# Substitutions at an antibody interface with a bacterial pathogenicity locus protein

The antibody Fv covered a patch of helices and adjoining loops on a bacterial pathogenicity locus protein, a surface that mixed charged, aromatic and aliphatic side chains.

Target sequence: MLQKEKNRTGDLQKIPGVGANMEQYLQNIGIHCIADLKGKDPEELYHLDCLKKGFQEDRCVLYVFRCAVYFAEHEQHENG

Starting design: VH: EVQLVQSGAEVKKPGASVKVSCKASGYTFTDHLIYWVRQAPGQGLEWIGEIEPKFGMTNFNEKFKSRATLTVDTSTSTAYLELSSLRSEDTAVYYCARDGSEDYWGQGTLVTVSS VL: DIQMTQSPSSLSASVGDRVTITCKASQNVYFAGAWFQQKPGKAPKGLIRSATSLESGVPSRFSGSGSGTDFTLTISSLQPEDFATYYCQQGLSLSMTFGQGTKVEIK

Modelled complex:
Amino acid sequence: MLQKEKNRTGDLQKIPGVGANMEQYLQNIGIHCIADLKGKDPEELYHLDCLKKGFQEDRCVLYVFRCAVYFAEHEQHENG
Amino acid sequence: EVQLVQSGAEVKKPGASVKVSCKASGYTFTDHLIYWVRQAPGQGLEWIGEIEPKFGMTNFNEKFKSRATLTVDTSTSTAYLELSSLRSEDTAVYYCARDGSEDYWGQGTLVTVSS
Amino acid sequence: DIQMTQSPSSLSASVGDRVTITCKASQNVYFAGAWFQQKPGKAPKGLIRSATSLESGVPSRFSGSGSGTDFTLTISSLQPEDFATYYCQQGLSLSMTFGQGTKVEIK
Repeated sequence: MLQKEKNRTGDLQKIPGVGANMEQYLQNIGIHCIADLKGKDPEELYHLDCLKKGFQEDRCVLYVFRCAVYFAEHEQHENG
Repeated sequence: EVQLVQSGAEVKKPGASVKVSCKASGYTFTDHLIYWVRQAPGQGLEWIGEIEPKFGMTNFNEKFKSRATLTVDTSTSTAYLELSSLRSEDTAVYYCARDGSEDYWGQGTLVTVSS
Repeated sequence: DIQMTQSPSSLSASVGDRVTITCKASQNVYFAGAWFQQKPGKAPKGLIRSATSLESGVPSRFSGSGSGTDFTLTISSLQPEDFATYYCQQGLSLSMTFGQGTKVEIK
């Protein structure tokens, strides 16, 4: 039995602006925890999300990804 | 229902600043990004930049980055563009627009920069 | 920045003609091409998003196609009210960009 939190999905929801839907979108593009966001390019994350969905997301999603990367790289600080 | 209403025309001298307002109504202001576009007489559309109103995060066309400031006031559902160090080539109609699944634009604000 | 280059810069056509406007992106923007219409003295109006999706209230004579770097706007049967300037646009990158515009004049 996995004693370590195999299900780290709640970890992503600590990020301001990331709810259950956004968490699922991040997981679908290979982001499973906050650490996975470190060093990522928010624009590339947005491109992958749009490709996965098959349509162009509202650009506000790009800014959620900018916030998420910032949060992951500055974990001791709030986002925004 | 959704409306973006901009402030009135402005006449400015070179070196001055202008601040254009864009009041949004008919939707939840913090759910949609606002972007700004200008159009000089007889010219095409030029993107200036955009602001995400929940976090106040911005991004700009490099051409304007040093002179443009975008802000929002969420209590009045209003976005602002301030452009400083005006030149005659800044004479244009300035538009705000809401990004999203449906397209909405303000009516435009003519800014004239002349000696 | 991603450059969007339209062809032609202007055209004249008759009512009923099929009109095609093309747009080429300097980099792959996948399906993220959009089209706007602007009539003299008016703000732009969105026509097409995500390359092919008509915006609400846009007549069915308008259609979009393409992906990657090549996008096309087609007006299947030109109407007098279609006299306007048309712009392609991409909003995939952090820096949104517009094509230079195509002026459509009715003969």

All structures and effects on binding were computed, not measured, and rested on a prediction model's assessment of the interface. The prefixes H: and L: mark the antibody's heavy and light chains, target residues have no prefix, and numbering is sequential along each chain. Each mutant was made from, and compared with, the best design so far, called the template.

## The helical face and its rim

The first mutant carried tryptophan in place of both H:Thr58 and L:Tyr30, and leucine in place of L:Ser93. The tyrosine had rested on Leu51, while the threonine and serine made backbone hydrogen bonds to Arg66 and Arg59. The mutant scored far below the template. No reliable pose emerged, so crowding by the larger side chains was only a possibility.

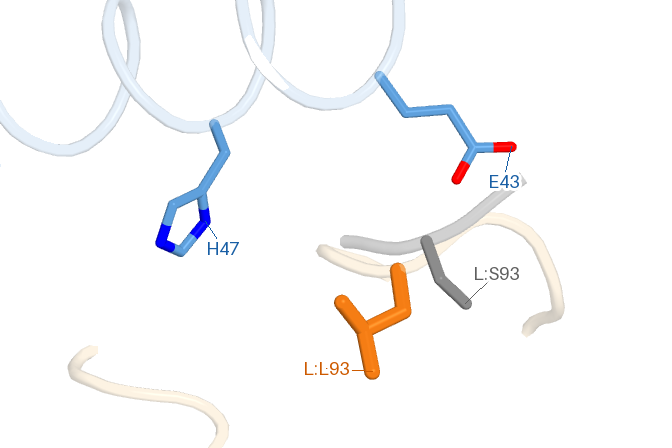
Leucine in place of L:Ser93 near Glu43 and His47, with the old side chain gray, the new one orange and target residues blue. Each close-up shows one of several predicted models, with close polar atoms joined by dashes; the text follows the consensus of the predictions, so the two can differ.

Glycine in place of H:Met57 and asparagine in place of L:Phe31 altered two packing sites, Tyr63, Arg66 and Cys67 for the methionine and Cys50, Leu51, Gly54 and Phe55 for the ring. Computed binding went down sharply. The pose was uncertain, but lost nonpolar surface was a plausible cause.

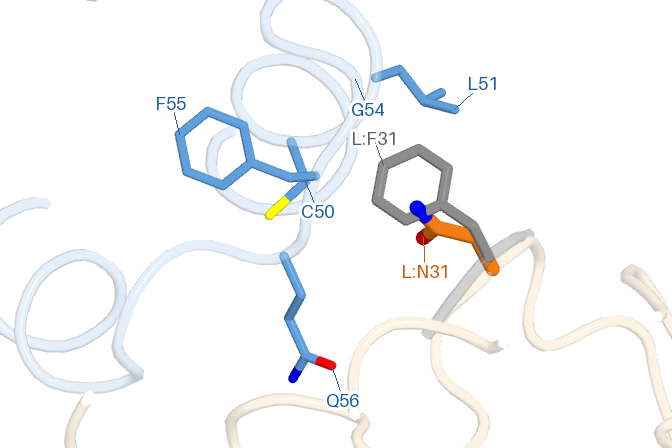
Asparagine in place of L:Phe31, overlaid on the template's pose, with Cys50, Leu51 and Phe55.

Next came glycine in place of H:Phe55, threonine in place of L:Gly91 and aspartate in place of L:Ser93. The ring had covered Pro16 and Cys67; both light-chain residues had backbone hydrogen bonds to Arg59, and L:Gly91 also to Gln56. This mutant came out far behind in the prediction, with no dependable geometry to assign blame.

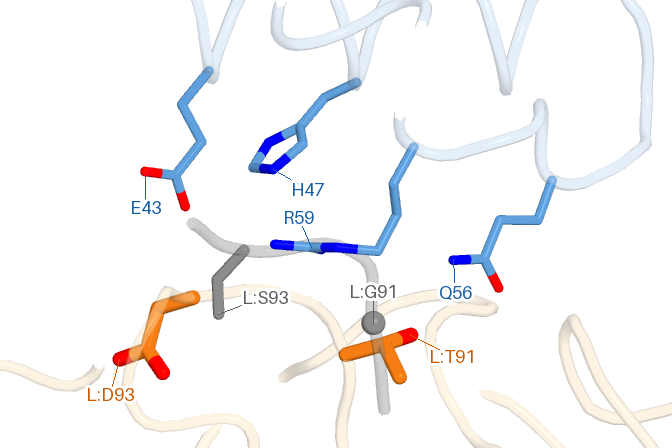
Threonine in place of L:Gly91 and aspartate in place of L:Ser93, overlaid on the template's pose, with Glu43, Gln56 and Arg59.

## Around Arg59 and Tyr63

Methionine in place of H:Leu33, which lay against Arg59 and Tyr63, was paired with glutamate in place of L:Met96, which grazed Arg59. The pair was predicted to be strongly deleterious. No pose was trustworthy, though burying a charge may have been costly.

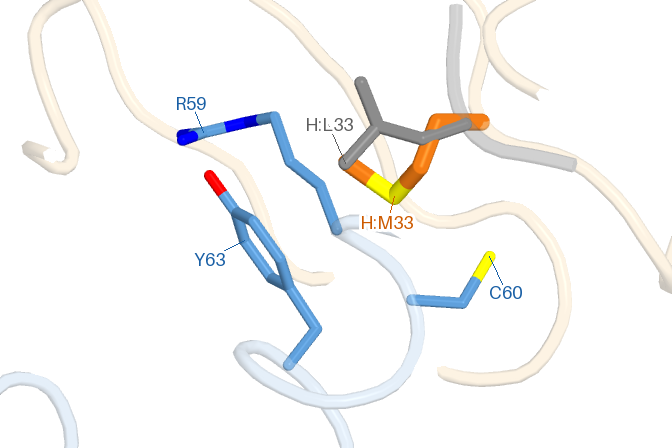
Methionine in place of H:Leu33, with Arg59, Cys60 and Tyr63.

Asparagine in place of H:Leu33, valine in place of H:Glu50 and lysine in place of H:Met57 changed residues that all touched Tyr63; the glutamate also formed a salt bridge with Arg59. Computed binding fell steeply and the pose was unresolved, perhaps because both the charge pair and nonpolar packing were removed.

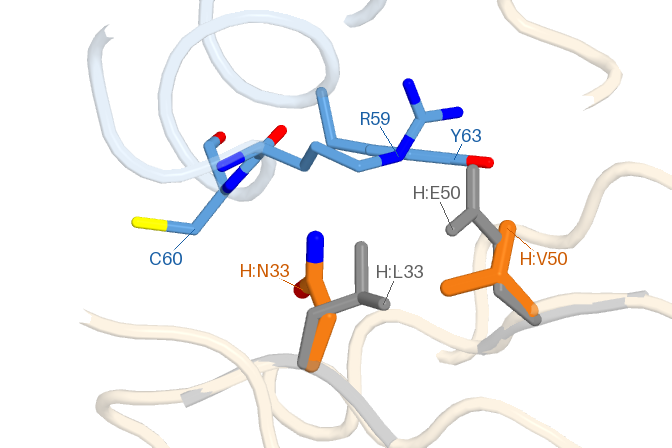
Asparagine in place of H:Leu33 and valine in place of H:Glu50, overlaid on the template's pose, with Arg59 and Tyr63.

Proline in place of H:Thr58, the backbone partner of Arg66, accompanied threonine in place of L:Leu94, which contacted Glu43, Arg59 and Leu62. The mutant scored below the template and could not be placed reliably. Proline may have strained the backbone, or threonine offered too little hydrophobic surface.

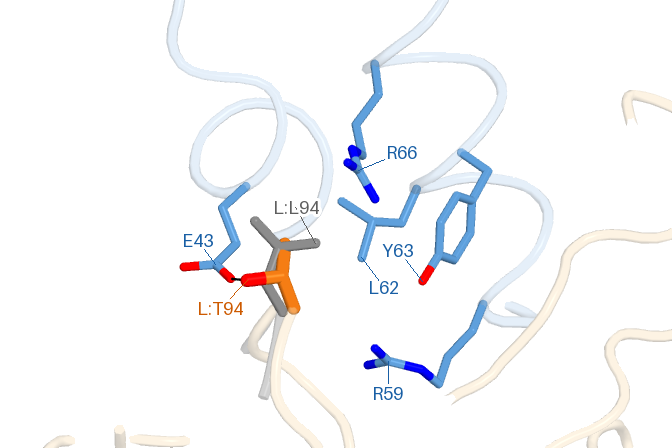
Threonine in place of L:Leu94, with Glu43, Arg59 and Leu62.

Another mutant combined aspartate in place of H:Glu50, lysine in place of H:Thr58 and leucine in place of H:Asn59. The glutamate had engaged Arg59 and Tyr63, the threonine Arg66, and the asparagine had skimmed Tyr63 and Arg66. The set was predicted to be roughly neutral and was not kept. H:Asp50 preserved the salt bridge and Tyr63 hydrogen bond, H:Lys58 retained the backbone bond, and H:Leu59 lay against Tyr63 and Arg66. Either acid apparently could serve Arg59.

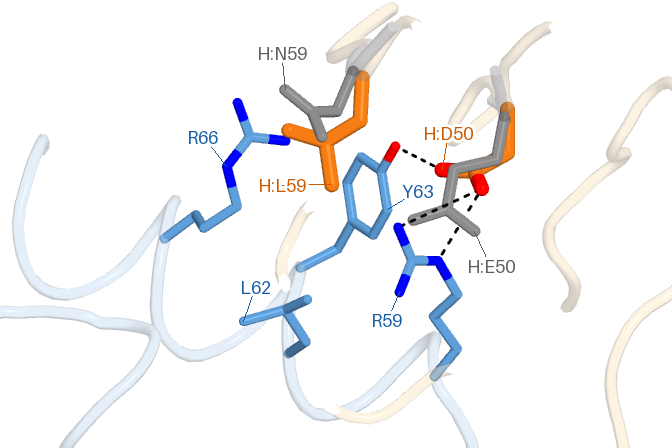
Aspartate in place of H:Glu50 and leucine in place of H:Asn59, with Arg59, Tyr63 and Arg66.

Asparagine in place of H:Glu50, isoleucine in place of H:Thr58 and phenylalanine in place of L:Ser93 altered the salt-bridging acid and the backbone partners of Arg66 and Arg59. The mutant scored far below the template, without a credible pose. Loss of the acid or bulk at L:93 could have been responsible.

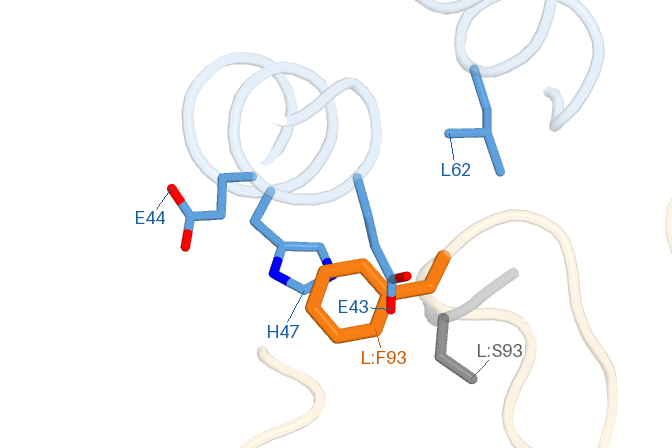
Phenylalanine in place of L:Ser93, overlaid on the template's pose, with Glu43, Glu44 and His47.

## The Pro16 and Gln56 flanks

Leucine in place of H:Phe55, which covered Pro16 and Cys67, came with isoleucine in place of L:Ala32, which touched Gln56. Computed binding went up greatly, and this mutant became the template. Both residues kept the earlier contacts, while H:Leu55 also reached Val64 and L:Ile32 reached Cys50. H:His32 and H:Leu33 gained hydrogen bonds to Asp58, although H:Ser101 lost its own. Closer nonpolar fit at either flank probably contributed.

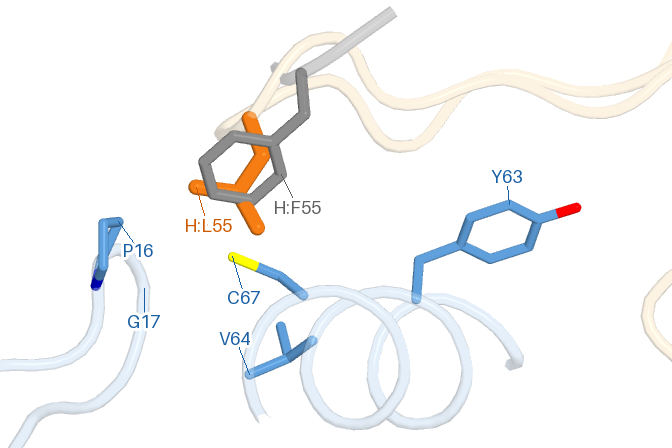
Leucine in place of H:Phe55, with Pro16, Val64 and Cys67.

Phenylalanine in place of H:Leu55 restored the ring where leucine met Pro16, Val64 and Cys67, alongside isoleucine in place of L:Met96, which rested on Arg59. The pair came out far behind in the prediction. L:Ile96 still touched Arg59, but the ring met only Pro16 and Gly17, and neighboring contacts with Arg66 and Cys67 disappeared. This suggested that leucine fitted better against the helix, though neither substitution was tested alone.

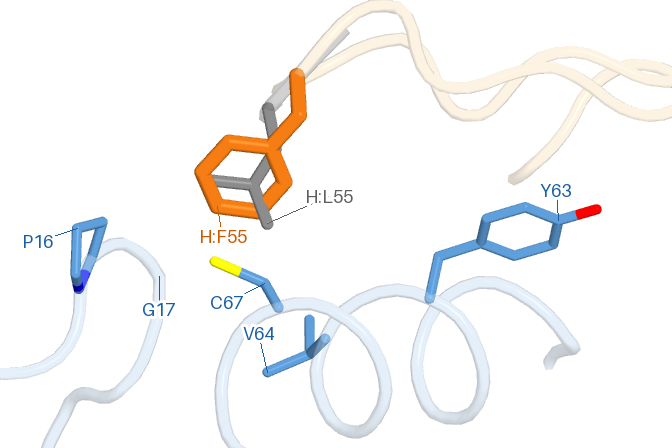
Phenylalanine in place of H:Leu55, with Pro16, Gly17, Val64 and Cys67.

Lysine in place of L:Arg49, glutamine in place of L:Ser50 and methionine in place of L:Leu92 followed. The first two original residues had hydrogen-bonded to the backbones of Glu57 and Gln56, and the leucine touched His47. Computed binding stayed about level, and the template stood. L:Met92 extended to Cys50 and Gln56 and L:Gln50 met Phe55, but both backbone bonds were lost, so gains and losses may have cancelled.

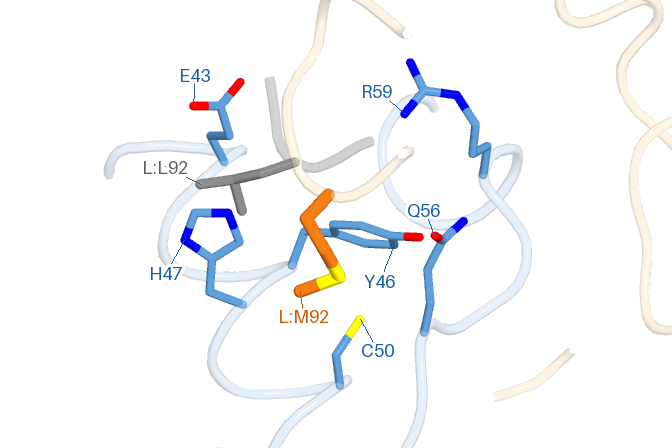
Methionine in place of L:Leu92, with His47, Cys50 and Gln56.

## The Asp58 loop and adjoining helices

Valine in place of H:Leu33, phenylalanine in place of H:Glu52 and leucine in place of L:Gly33 were tried together. Both heavy-chain residues had touched Cys60 and Tyr63, H:Leu33 also Asp58 and Arg59, while the glycine had no stable contact. The mutant scored above the template and replaced it. H:Val33 and H:Phe52 kept the same packing partners, L:Leu33 brushed Gln56, and L:Arg49 gained a salt bridge with Asp58. A ring may have suited the largely nonpolar Cys60 and Tyr63 better than a carboxylate.

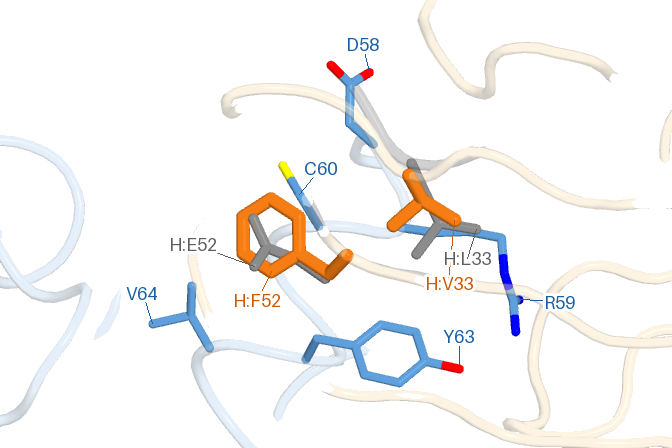
Valine in place of H:Leu33 and phenylalanine in place of H:Glu52, with Arg59, Cys60 and Tyr63.

The next mutant had tryptophan in place of H:Phe52, leucine in place of L:Phe31 and valine in place of L:Ile32. H:Phe52 had covered Cys60 and Tyr63; L:Phe31 spanned Cys50, Leu51, Gly54 and Phe55; L:Ile32 met Cys50 and Gln56. The combination was predicted to be highly deleterious. L:Val32 kept those partners, but L:Leu31 lost Cys50 and Leu51, and H:Trp52 reached Val64 as H:Leu55 lost it. Either shift might have loosened the fit.

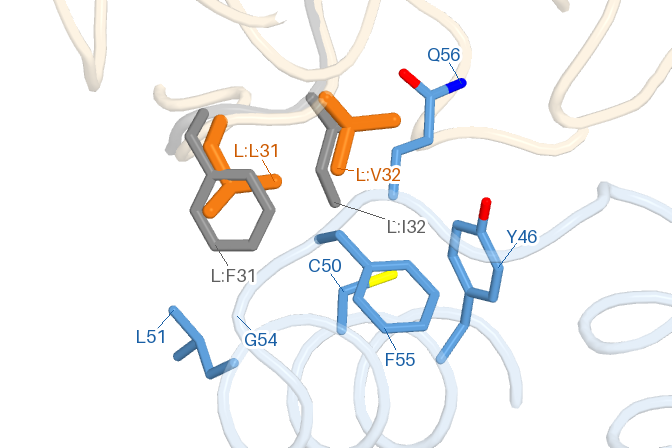
Leucine in place of L:Phe31 and valine in place of L:Ile32, with Cys50, Leu51 and Gln56.

Serine in place of H:Asp99 removed an acid that sat near the like-charged Asp58 and bonded to the Arg59 backbone. Alanine in place of L:Leu94 shortened a side chain lying on Leu62, Tyr63 and Arg66. Computed binding went down. H:Ser99 hydrogen-bonded to Asp58 instead, and L:Ala94 retained only backbone bonds, so lost packing may have outweighed any relief of repulsion.

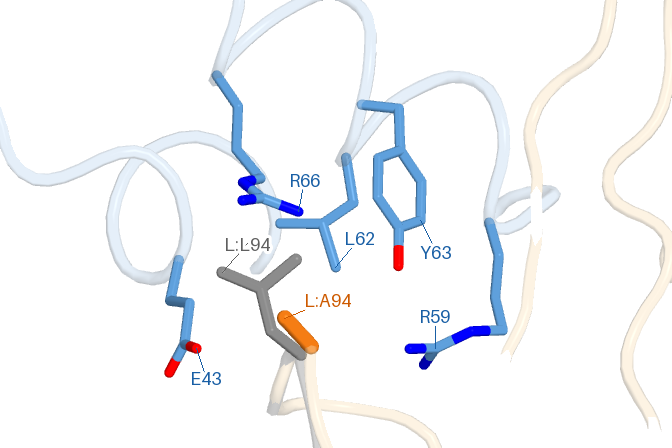
Alanine in place of L:Leu94, with Leu62, Tyr63 and Arg66.

Methionine in place of H:Lys54, leucine in place of H:Ser101 and tyrosine in place of H:Asp103 changed residues of which only the serine had a steady contact, a backbone hydrogen bond to Asp58. The mutant came out ahead in the prediction and was kept. H:Leu101 settled against Phe55 and Glu57, while H:Met54 and H:Tyr103 merely grazed Gly17 and Gln56. L:Ile32 also reached Tyr46. Added packing plausibly outweighed the loss of the L:Arg49 salt bridge.

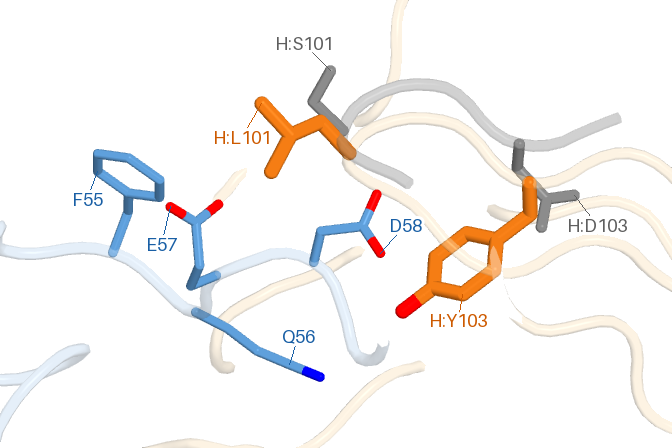
Leucine in place of H:Ser101 and tyrosine in place of H:Asp103, with Phe55, Gln56, Glu57 and Asp58.

## The whole interface

That mutant was the best overall and scored far above the starting design, with a confidently predicted interface. It carried H:Val33, H:Phe52, H:Met54, H:Leu55, H:Leu101, H:Tyr103, L:Ile32 and L:Leu33.

Final design: VH: EVQLVQSGAEVKKPGASVKVSCKASGYTFTDHVIYWVRQAPGQGLEWIGEIFPMLGMTNFNEKFKSRATLTVDTSTSTAYLELSSLRSEDTAVYYCARDGLEYYWGQGTLVTVSS VL: DIQMTQSPSSLSASVGDRVTITCKASQNVYFILAWFQQKPGKAPKGLIRSATSLESGVPSRFSGSGSGTDFTLTISSLQPEDFATYYCQQGLSLSMTFGQGTKVEIK

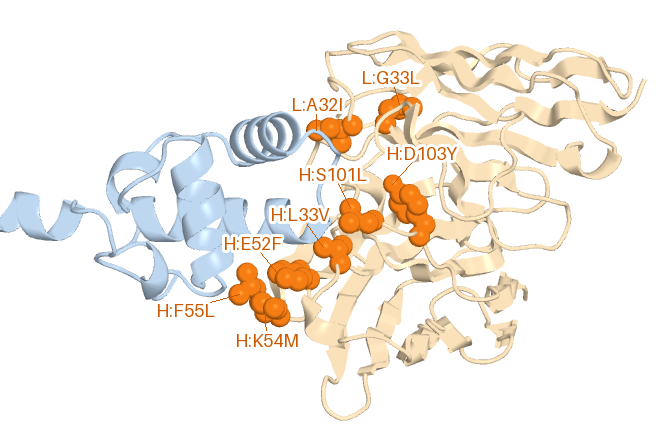
The final complex, with the target pale blue, the binder pale orange and side chains that differ from the start as orange spheres.

Because substitutions always came in groups, preferences at single positions remained inferences. The predictions favored a polar anchor on Arg59, made of an acid at H:50 and backbone bonds from L:Gly91, L:Ser93 and L:Leu94. Around it they favored nonpolar cover: H:Val33, H:Phe52 and H:Met57 on Tyr63, H:Leu55 between Pro16 and Val64, L:Leu94 on Leu62, L:Phe31 and L:Ile32 over Cys50, and H:Leu101 against Phe55. They disfavored combinations that removed the H:50 acid, enlarged L:Ser93, put glycine or phenylalanine at H:55, or made H:Met57, L:Phe31 or L:Leu94 smaller or more polar.